# Antibody replacements against a phage integrase

The target is a phage integrase from Enterobacterales.

Target sequence: MKLSHADMRWNELMDEYFFCRSVRVATEWSYLKVLNGFRKFVGETLLPEDIRQQHVREWKREVLKKQNRSTHTWNNKVRHMRAIFNFACSSTLLNLSENPFDGMSDRKRNVRKH

Starting antibody Fv, each chain numbered sequentially: VH: QVQLQESGAELVRPGASVKLSCKASGYTFTGRYMNWVKQRPGQGLEWIGNIDLYNGNTNYNQKFKDKATLTVDKSSNTAYIQLSSPTSEDSAVYYCTRRYLLYFYWGQGTTLTVSA VL: DIQLTQSPALMSASPGEKVTMTCSASSSDSAIYWYQQKPRSSPKPWIYLADDLASGVPARFSGSGSGTSYSLTISSMEAEDAATYYCQQVGNAPLTFGGGTKLELK

The two are predicted to dock like this:
């Protein structure tokens, strides 16, 4: 079974994230599942440093509109990916200045006054 | 490519401690965990435990906690399993396996025979 | 503590028959992997994450399922498909394997 350059780059990021953030082994799989879904959508040859906000907006449309998934499901995916990319932005592993998942959560509108 | 090369078949007498090895080769020794799996003849797969290749921390299946000791030598990219006080119940094929993202890579297996 | 139950433990099929085997997990939100193993060989990755075929796996294989119920299907049995198939849950430690389904050529 052959690993691509992108596979190894993503694996390096995820291994470093899990180590530095002391993520419990039982929860590592939830991050990897979310990441796998994202990579399949945007293209498995894209490197972590190639991800832009437009990739995330298109994925949001796919999840919420085409797949008709709930806002809770989308927000959970964003929570996982934002955490990974916050780490990536704060480290020397990637040349990223902005987290492409910032501002991507979807909230139910609060109908209170004003 | 990532390759996992396990040590050769072992024949030991009961009680003689034995240490099996699994060497990672390819690009880098970058994965976090090396897993060890036991398979007795004609039977299923049992997870023994894993070892964090960076810091040596281990997680064991409770069934094997008093039987198996996992170690790593980072300078040689080699993980080890040591079996204490082997009995005939320990005769099996021992696999190392390693995950990169969601992909598992398996060694070829080491056959251990514990003779009476 | 996760348990995987594979069914049936043993089955046979003639060339051309459709084959379906199952793997039930005791809890949901698990990643399920499938392996093919032939005698004197290591387990070979076969299907990732319930439905993604590993490289080199023939298109007659498919996987499906979610939550606690998963299946592996061969649309048309071939002699080379005779093997033991294991499911593995990888979402939690300890890692857990199913007991296997042995598929024989009839």
């Amino acid at each position: 079974m052959k690993l691509s350059h992108a596979d190894m780059r993503w694996n390096e990021l995820m291994d470093e994230y899990f180590f530095c953030r002391s993520v419990r082994v039982a929860t590592e799989w939830s991050y990897l599942k979310v990441l796998n879904g994202f990579r399949k959508f945007v293209g498995e040859t894209l490197l972590p440093e190639d991800i832009r906000q437009q990739h995330v907006r298109e994925w949001k449309r796919e999840v919420l509109k085409k797949q008709n998934r709930s806002t809770h499901t989308w927000n959970n995916k964003v929570r996982h990916m934002r955490a990974i990319f916050n780490f990536a932005c704060s480290s020397t592993l990637l040349n990223l200045s902005e987290n492409p998942f910032d501002g991507m959560s979807d909230r139910k509108r609060n109908v209170r006054k004003h | 490519q990532v390759q996992l090369q396990e040590s050769g078949a072992e024949l030991v007498r009961p009680g003689a401690s034995v240490k099996l090895s699994c060497k990672a080769s390819g690009y880098t020794f970058t994965g976090r965990y090396m897993n060890w799996v036991k398979q007795r003849p004609g039977q299923g797969l049992e997870w023994i435990g894993n070892i964090d290749l960076y810091n040596g921390n281990t997680n064991y299946n409770q069934k094997f906690k008093d039987k198996a000791t996992l170690t790593v030598d980072k300078s040689s990219n080699t993980a080890y399993i040591q079996l204490s006080s082997p009995t005939s119940e320990d005769s099996a094929v021992y696999y190392c396996t390693r995950r990169y993202l969601l992909y598992f890579y398996w060694g070829q297996g080491t056959t251990l025979t514990v003779s009476a | 503590d996760i348990q995987l139950t594979q069914s049936p433990a043993l089955m046979s099929a003639s060339p051309g028959e459709k084959v379906t085997m199952t793997c039930s997990a005791s809890s949901s939100d698990s990643a399920i992997y499938w392996y093919q193993q032939k005698p004197r060989s290591s387990p070979k990755p076969w299907i990732y994450l319930a439905d993604d075929l590993a490289s080199g796996v023939p298109a007659r294989f498919s996987g499906s399922g979610s939550g606690t119920s998963y299946s592996l299907t061969i649309s048309s049995m071939e002699a080379e498909d005779a093997a033991t198939y294991y499911c593995q849950q990888v979402g939690n430690a300890p890692l857990t394997f199913g007991g296997g389904t042995k598929l024989e050529l009839k």

All structures and outcomes here are computed predictions, with nothing measured in a laboratory.

## Heavy-chain arginine in place of Tyr103; light-chain asparagine in place of Ala93 and leucine in place of Pro94

These replacements are predicted to strengthen binding, and the design becomes the parent, the basis for further changes. Heavy-chain Arg103 rests against target Met1 as tyrosine did, light-chain position 93 still only grazes target Val25, and position 94 has no stable partner. The contacts do not explain the gain.

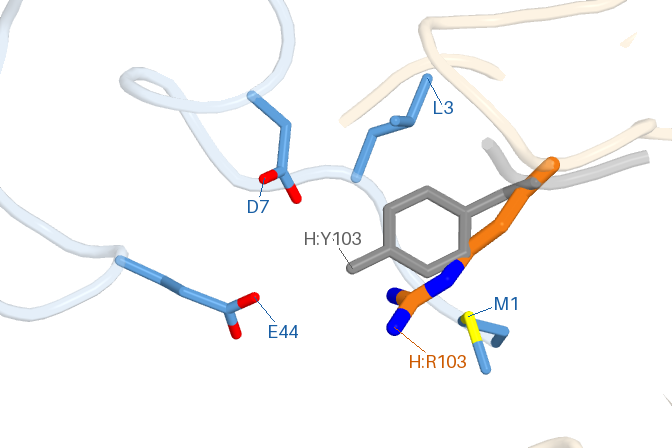
Heavy-chain arginine (orange) in place of Tyr103 (gray), with target Met1, Leu3, Asp7 and Glu44 (blue). Only one of the repeated predictions is pictured each time, with dashes for its possible hydrogen bonds; the text counts only contacts that most of the models share.

## Heavy-chain asparagine in place of Tyr100; light-chain leucine in place of Ala54 and isoleucine in place of Val90

Predicted affinity is higher, making this the new parent. Heavy-chain Asn100 keeps tyrosine's contacts with target Leu3 and Asn11, and its compact amide adds a hydrogen bond to the target's Asp7 backbone. Light-chain Leu54 packs against target Met1, which alanine hardly reached, while Ile90 stays on target Trp29.

Elsewhere, heavy-chain Arg103 gains a salt bridge to target Glu44, heavy-chain Leu101 reaches target Arg39, and light-chain Tyr48 hydrogen-bonds to target Asn36. Any of these may contribute.

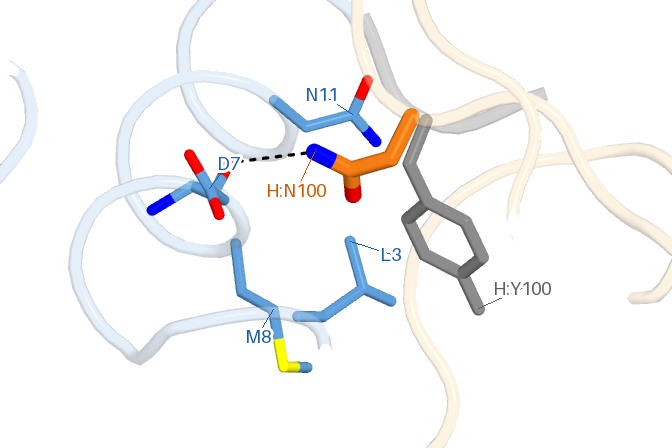
Heavy-chain asparagine in place of Tyr100, with target Leu3, Asp7 and Asn11.

## Heavy-chain serine in place of Thr28, asparagine in place of Leu102 and tryptophan in place of Tyr105

This combination is expected to hurt greatly, so the parent stands. Heavy-chain Leu102 spans target Trp29, Leu32, Lys33 and Asn36, whereas polar asparagine holds only Asn36. Tryptophan loses target Lys2, and serine a faint touch on target Met8. Lost nonpolar packing probably outweighs new light-chain salt bridges to target Lys33.

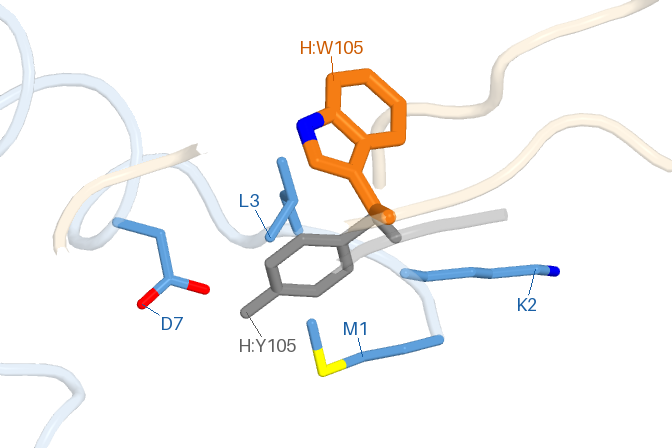
Heavy-chain tryptophan in place of Tyr105, with target Met1, Lys2 and Leu3.

## Heavy-chain valine in place of Leu101; light-chain phenylalanine in place of Tyr48 and proline in place of Ile90

Predicted affinity falls far below the parent's. The antibody shifts, and the shorter valine leaves target Trp10 and Arg39 for Asp15, Phe18 and Leu32. Phenylalanine lacks the hydroxyl that bonded to target Asn36, and proline scarcely reaches target Trp29.

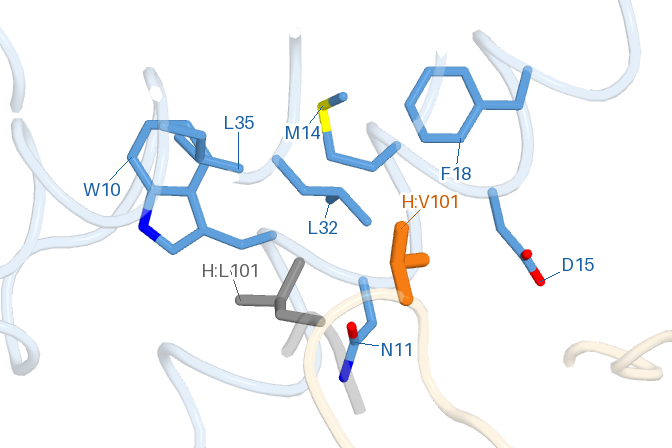
Heavy-chain valine in place of Leu101, with target Trp10, Asn11 and Phe18.

## Heavy-chain glycine in place of Asn100 and phenylalanine in place of Leu101; light-chain alanine in place of Leu54

The replacements are predicted to be very harmful. Glycine forfeits the bond to target Asp7, and alanine releases target Met1. In a shifted pose, phenylalanine leaves target Trp10 for a patch including Phe18 and Tyr31, suggesting that its ring fits leucine's site poorly.

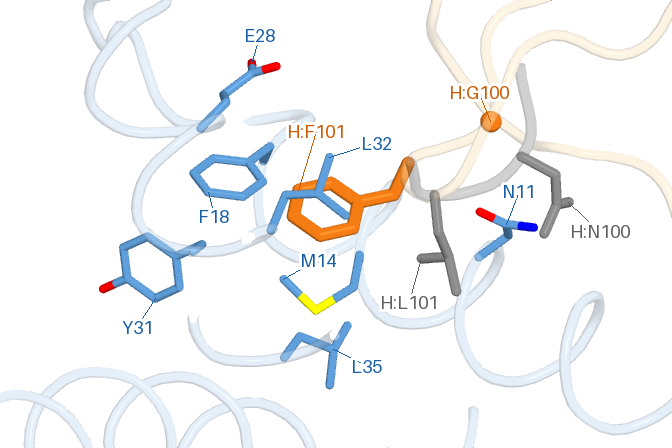
Heavy-chain glycine and phenylalanine in place of Asn100 and Leu101, with target Asn11, Phe18 and Tyr31.

## Heavy-chain glycine in place of Arg98, serine in place of Asn100 and tyrosine in place of Leu102

Binding is predicted to weaken sharply. Serine loses target Leu3 and Asp7, and glycine gives up a marginal contact with target Asn11. Tyrosine hydrogen-bonds to target Arg39 but abandons Trp29 and Lys33, apparently a poor exchange.

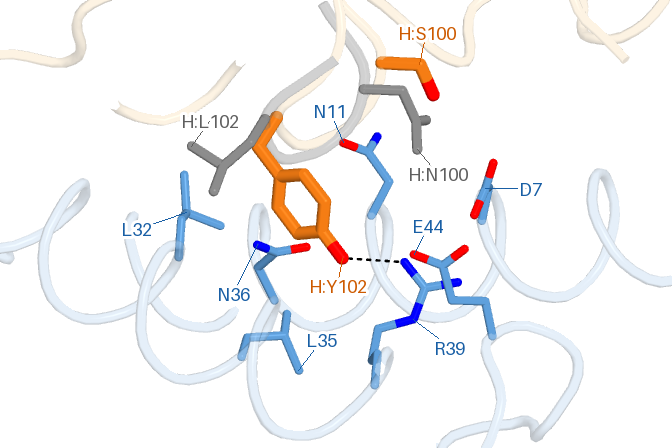
Heavy-chain serine and tyrosine in place of Asn100 and Leu102, with target Asn11, Asn36 and Arg39.

## Heavy-chain leucine in place of Tyr27 and arginine in place of Gly31; light-chain tryptophan in place of Leu54

This set is predicted to be strongly deleterious. Arginine gains a salt bridge to target Glu16 and tryptophan retains target Met1, but leucine loses tyrosine's packing against target His5 and Met8. That broad aromatic contact may matter more than the added charge pairing.

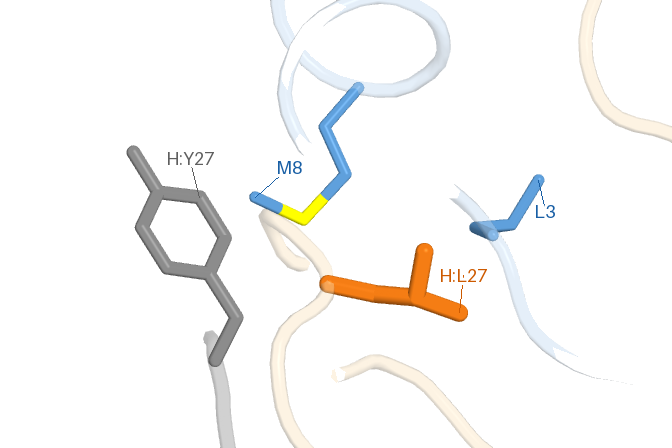
Heavy-chain leucine in place of Tyr27, with target Leu3 and Met8 and the parent overlaid on the new pose.

## Heavy-chain serine in place of Tyr54 and tyrosine in place of Asn100; light-chain alanine in place of Leu54

Predicted affinity is lower than the parent's. Heavy-chain position 54 has no lasting target contact either way. The other replacements restore starting residues, removing the bond to target Asp7 and packing against target Met1, which plausibly explains the decline.

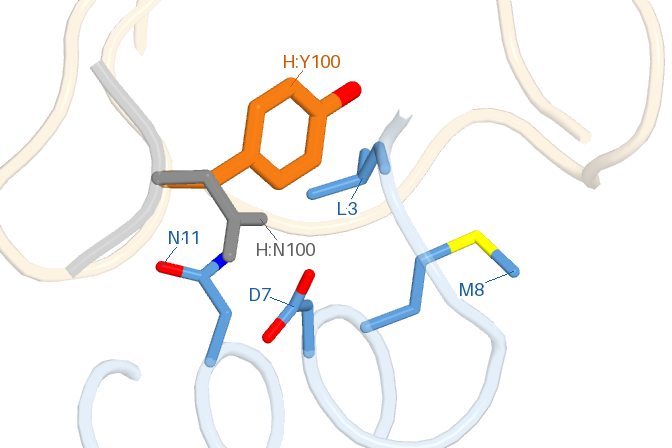
Heavy-chain tyrosine in place of Asn100, with target Leu3, Asp7 and Asn11.

## Heavy-chain glycine in place of Asn100 and phenylalanine in place of Leu101; light-chain serine in place of Asp51

These changes are expected to hurt severely, and the pose is too uncertain to interpret. Light-chain Asp51 has no stable target partner in the parent, so suspicion falls on the heavy-chain pair, which also appears in an earlier large loss.

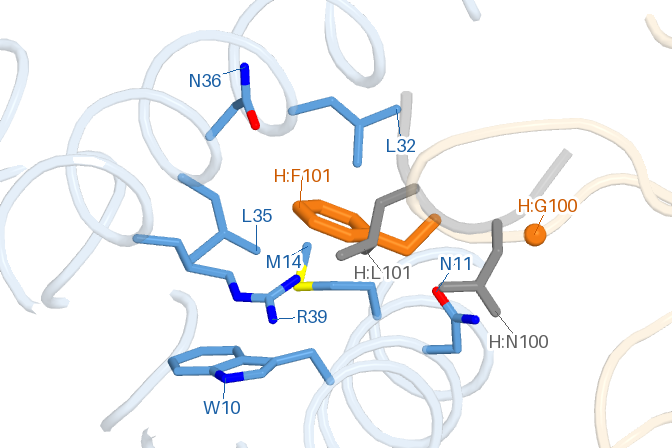
Heavy-chain glycine and phenylalanine in place of Asn100 and Leu101, with target Trp10, Asn11 and Met14.

## Heavy-chain lysine in place of Arg103; light-chain glycine in place of Tyr48 and isoleucine in place of Leu49

The design is predicted to bind more weakly. Lysine keeps the positive charge but loses the salt bridge to target Glu44, perhaps through shorter reach. Glycine removes the contacts with target Asn36, while isoleucine preserves those with target Trp29 and Lys33.

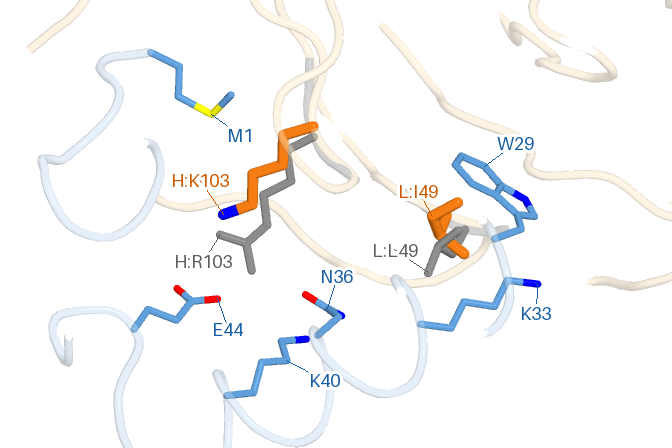
Heavy-chain lysine in place of Arg103 and light-chain isoleucine in place of Leu49, with target Trp29, Lys33 and Glu44.

## Heavy-chain phenylalanine in place of Leu101; light-chain leucine in place of Tyr48 and glutamine in place of Leu49

Predicted affinity is much lower, and no reliable pose emerges. Possible causes are extra bulk beside target Trp10, a missing hydroxyl for target Asn36 and a polar group facing target Trp29.

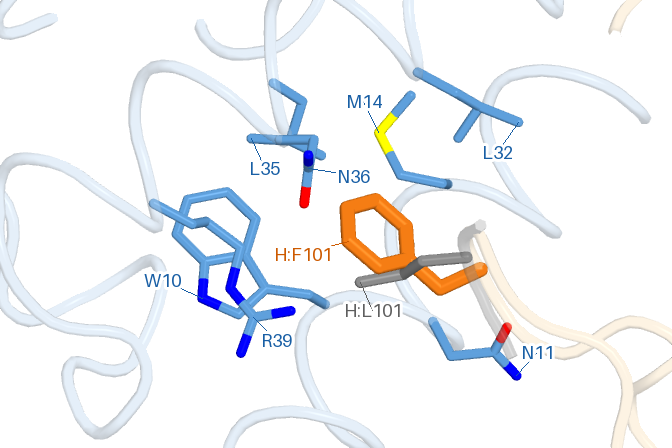
Heavy-chain phenylalanine in place of Leu101, with target Trp10, Asn11 and Met14.

## Heavy-chain arginine in place of Tyr27, isoleucine in place of Leu101 and leucine in place of Tyr105

Together these are predicted to be highly deleterious. The antibody cannot be placed reliably. In the parent, the tyrosines cover target Met1 to Leu3, His5 and Met8, so removing their rings may loosen that end of the interface.

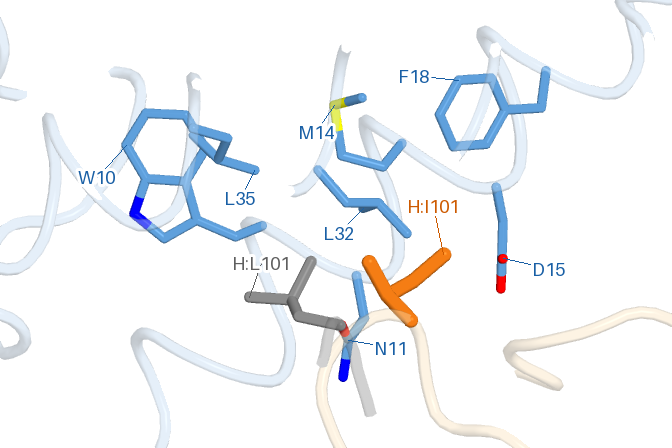
Heavy-chain isoleucine in place of Leu101, with target Trp10, Asn11 and Met14.

## Heavy-chain glutamine in place of Asn100; light-chain glycine in place of Tyr48 and methionine in place of Ile90

Much weaker binding is predicted, with the new contacts uncertain. Glutamine's extra carbon may misalign the amide that bonds to target Asp7, glycine offers target Asn36 no side chain, and methionine brings more flexibility beside target Trp29.

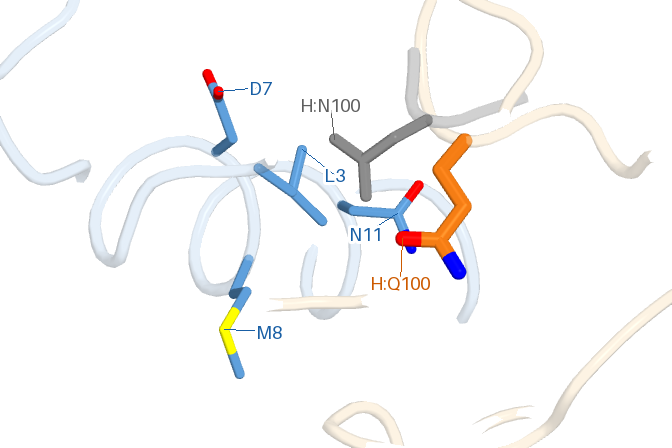
Heavy-chain glutamine in place of Asn100, with target Leu3, Asp7 and Asn11.

## Heavy-chain aspartate in place of Asn100, proline in place of Leu101 and tyrosine in place of Leu102

These replacements are expected to hurt considerably. The pose moves, aspartate bonds to target Asn11 instead of Asp7, and tyrosine loses target Trp29, Lys33 and Asn36. Proline, which lacks a backbone amide hydrogen, loses leucine's backbone bond to target Asn11.

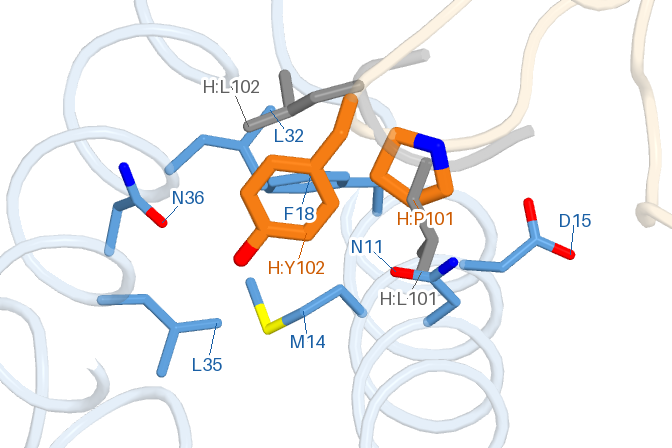
Heavy-chain proline and tyrosine in place of Leu101 and Leu102, with target Asn11 and Leu32 and the parent overlaid on the new pose.

## Heavy-chain lysine in place of Leu101; light-chain alanine in place of Tyr48 and tyrosine in place of Leu49

Predicted affinity drops steeply, and the arrangement is unresolved. Lysine would bring positive charge near target Trp10, Met14 and Arg39, probably an unfavorable setting, while alanine cannot reproduce tyrosine's bond to target Asn36.

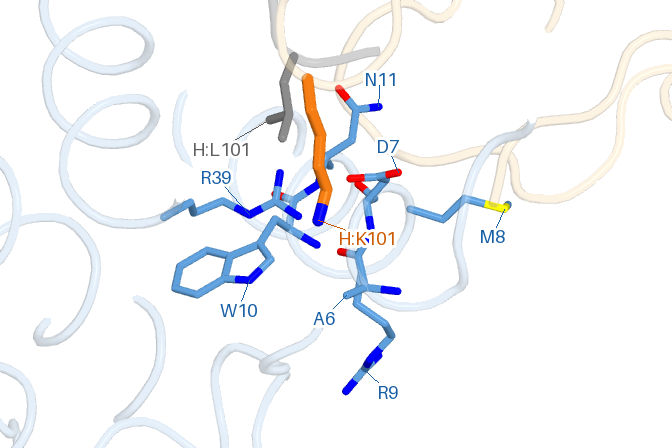
Heavy-chain lysine in place of Leu101, overlaid on the parent's pose, with target Trp10, Asn11 and Arg39.

## Heavy-chain proline in place of Leu101 and aspartate in place of Tyr105; light-chain isoleucine in place of Asp52

This combination is predicted to be very harmful and yields no dependable pose. Judging from the parent, proline threatens the backbone bond to target Asn11, aspartate removes the ring covering target Met1 to Leu3, and isoleucine cannot form the salt bridge to target Lys40.

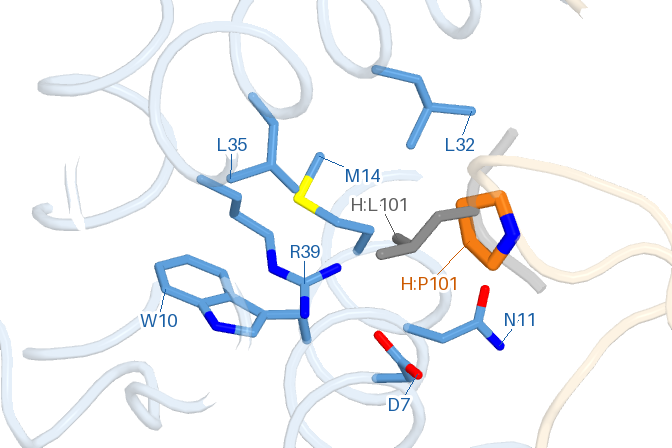
Heavy-chain proline in place of Leu101, overlaid on the parent's pose, with target Trp10, Asn11 and Met14.

## Heavy-chain methionine in place of Gly31 and isoleucine in place of Leu101; light-chain valine in place of Leu49

Binding is predicted to weaken greatly. Isoleucine keeps target Trp10 and Asn11 but trades Met14 and Arg39 for Leu35, hinting that branching matters even at equal size. The shorter valine loses target Trp29, and methionine merely brushes target Met8.

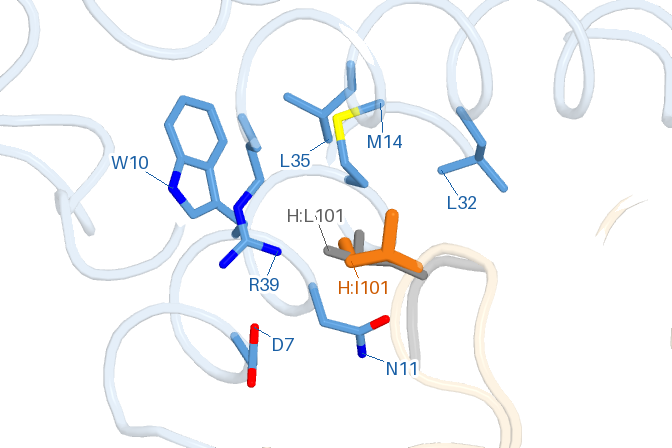
Heavy-chain isoleucine in place of Leu101, with target Trp10, Met14 and Leu35.

## Heavy-chain histidine in place of Arg103; light-chain glycine in place of Ser30 and phenylalanine in place of Tyr33

The changes are expected to hurt. Histidine, shorter and mostly uncharged, loses target Glu44, and the bridge from light-chain Asp52 to target Lys40 also disappears. Glycine drops a faint contact with target Lys33. Phenylalanine's closer packing against target Trp29 apparently cannot compensate.

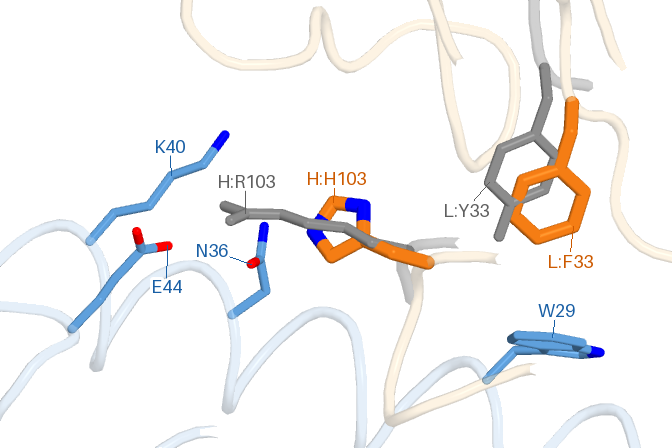
Heavy-chain histidine in place of Arg103 and light-chain phenylalanine in place of Tyr33, with target Trp29 and Glu44.

## The resulting antibody and the target's preferences

The second design is the best overall, with predicted affinity far above the start. It carries heavy-chain Asn100 and Arg103 and light-chain Leu54, Ile90, Asn93 and Leu94.

Final sequence: VH: QVQLQESGAELVRPGASVKLSCKASGYTFTGRYMNWVKQRPGQGLEWIGNIDLYNGNTNYNQKFKDKATLTVDKSSNTAYIQLSSPTSEDSAVYYCTRRNLLRFYWGQGTTLTVSA VL: DIQLTQSPALMSASPGEKVTMTCSASSSDSAIYWYQQKPRSSPKPWIYLADDLLSGVPARFSGSGSGTSYSLTISSMEAEDAATYYCQQIGNNLLTFGGGTKLELK

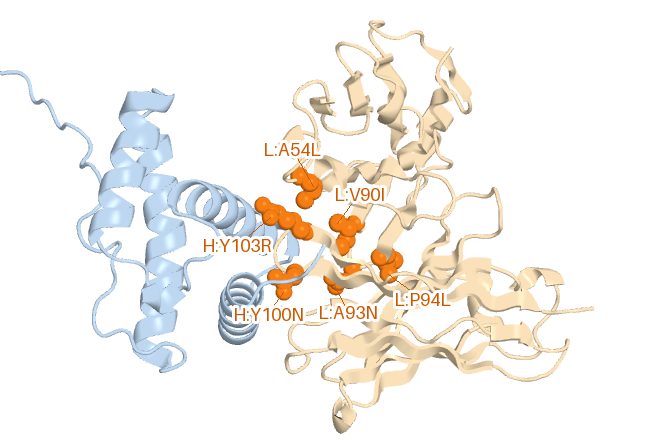
The final complex, with the target pale blue, the antibody pale orange and replaced side chains as orange spheres.

Because replacements come in groups, individual preferences remain inferences. In the heavy chain, the predictions favor a short amide at 100 for the target's Asp7 backbone, leucine at 101 for target Trp10, Asn11 and Met14, and leucine at 102 for the target surface from Trp29 to Asn36. They also favor arginine at 103 for target Glu44, and tyrosines at 27 and 105 over the target's N-terminal stretch.

In the light chain, they favor a hydrogen-bonding tyrosine at 48 for target Asn36, an acid at 52 for target Lys40, and aliphatic side chains elsewhere: Leu49 and Ile90 on target Trp29, and Leu54 on target Met1.

They disfavor shortening these side chains, removing their polar bonds, and especially reshaping heavy-chain positions 100 to 102, where even conservative replacements accompany large predicted losses.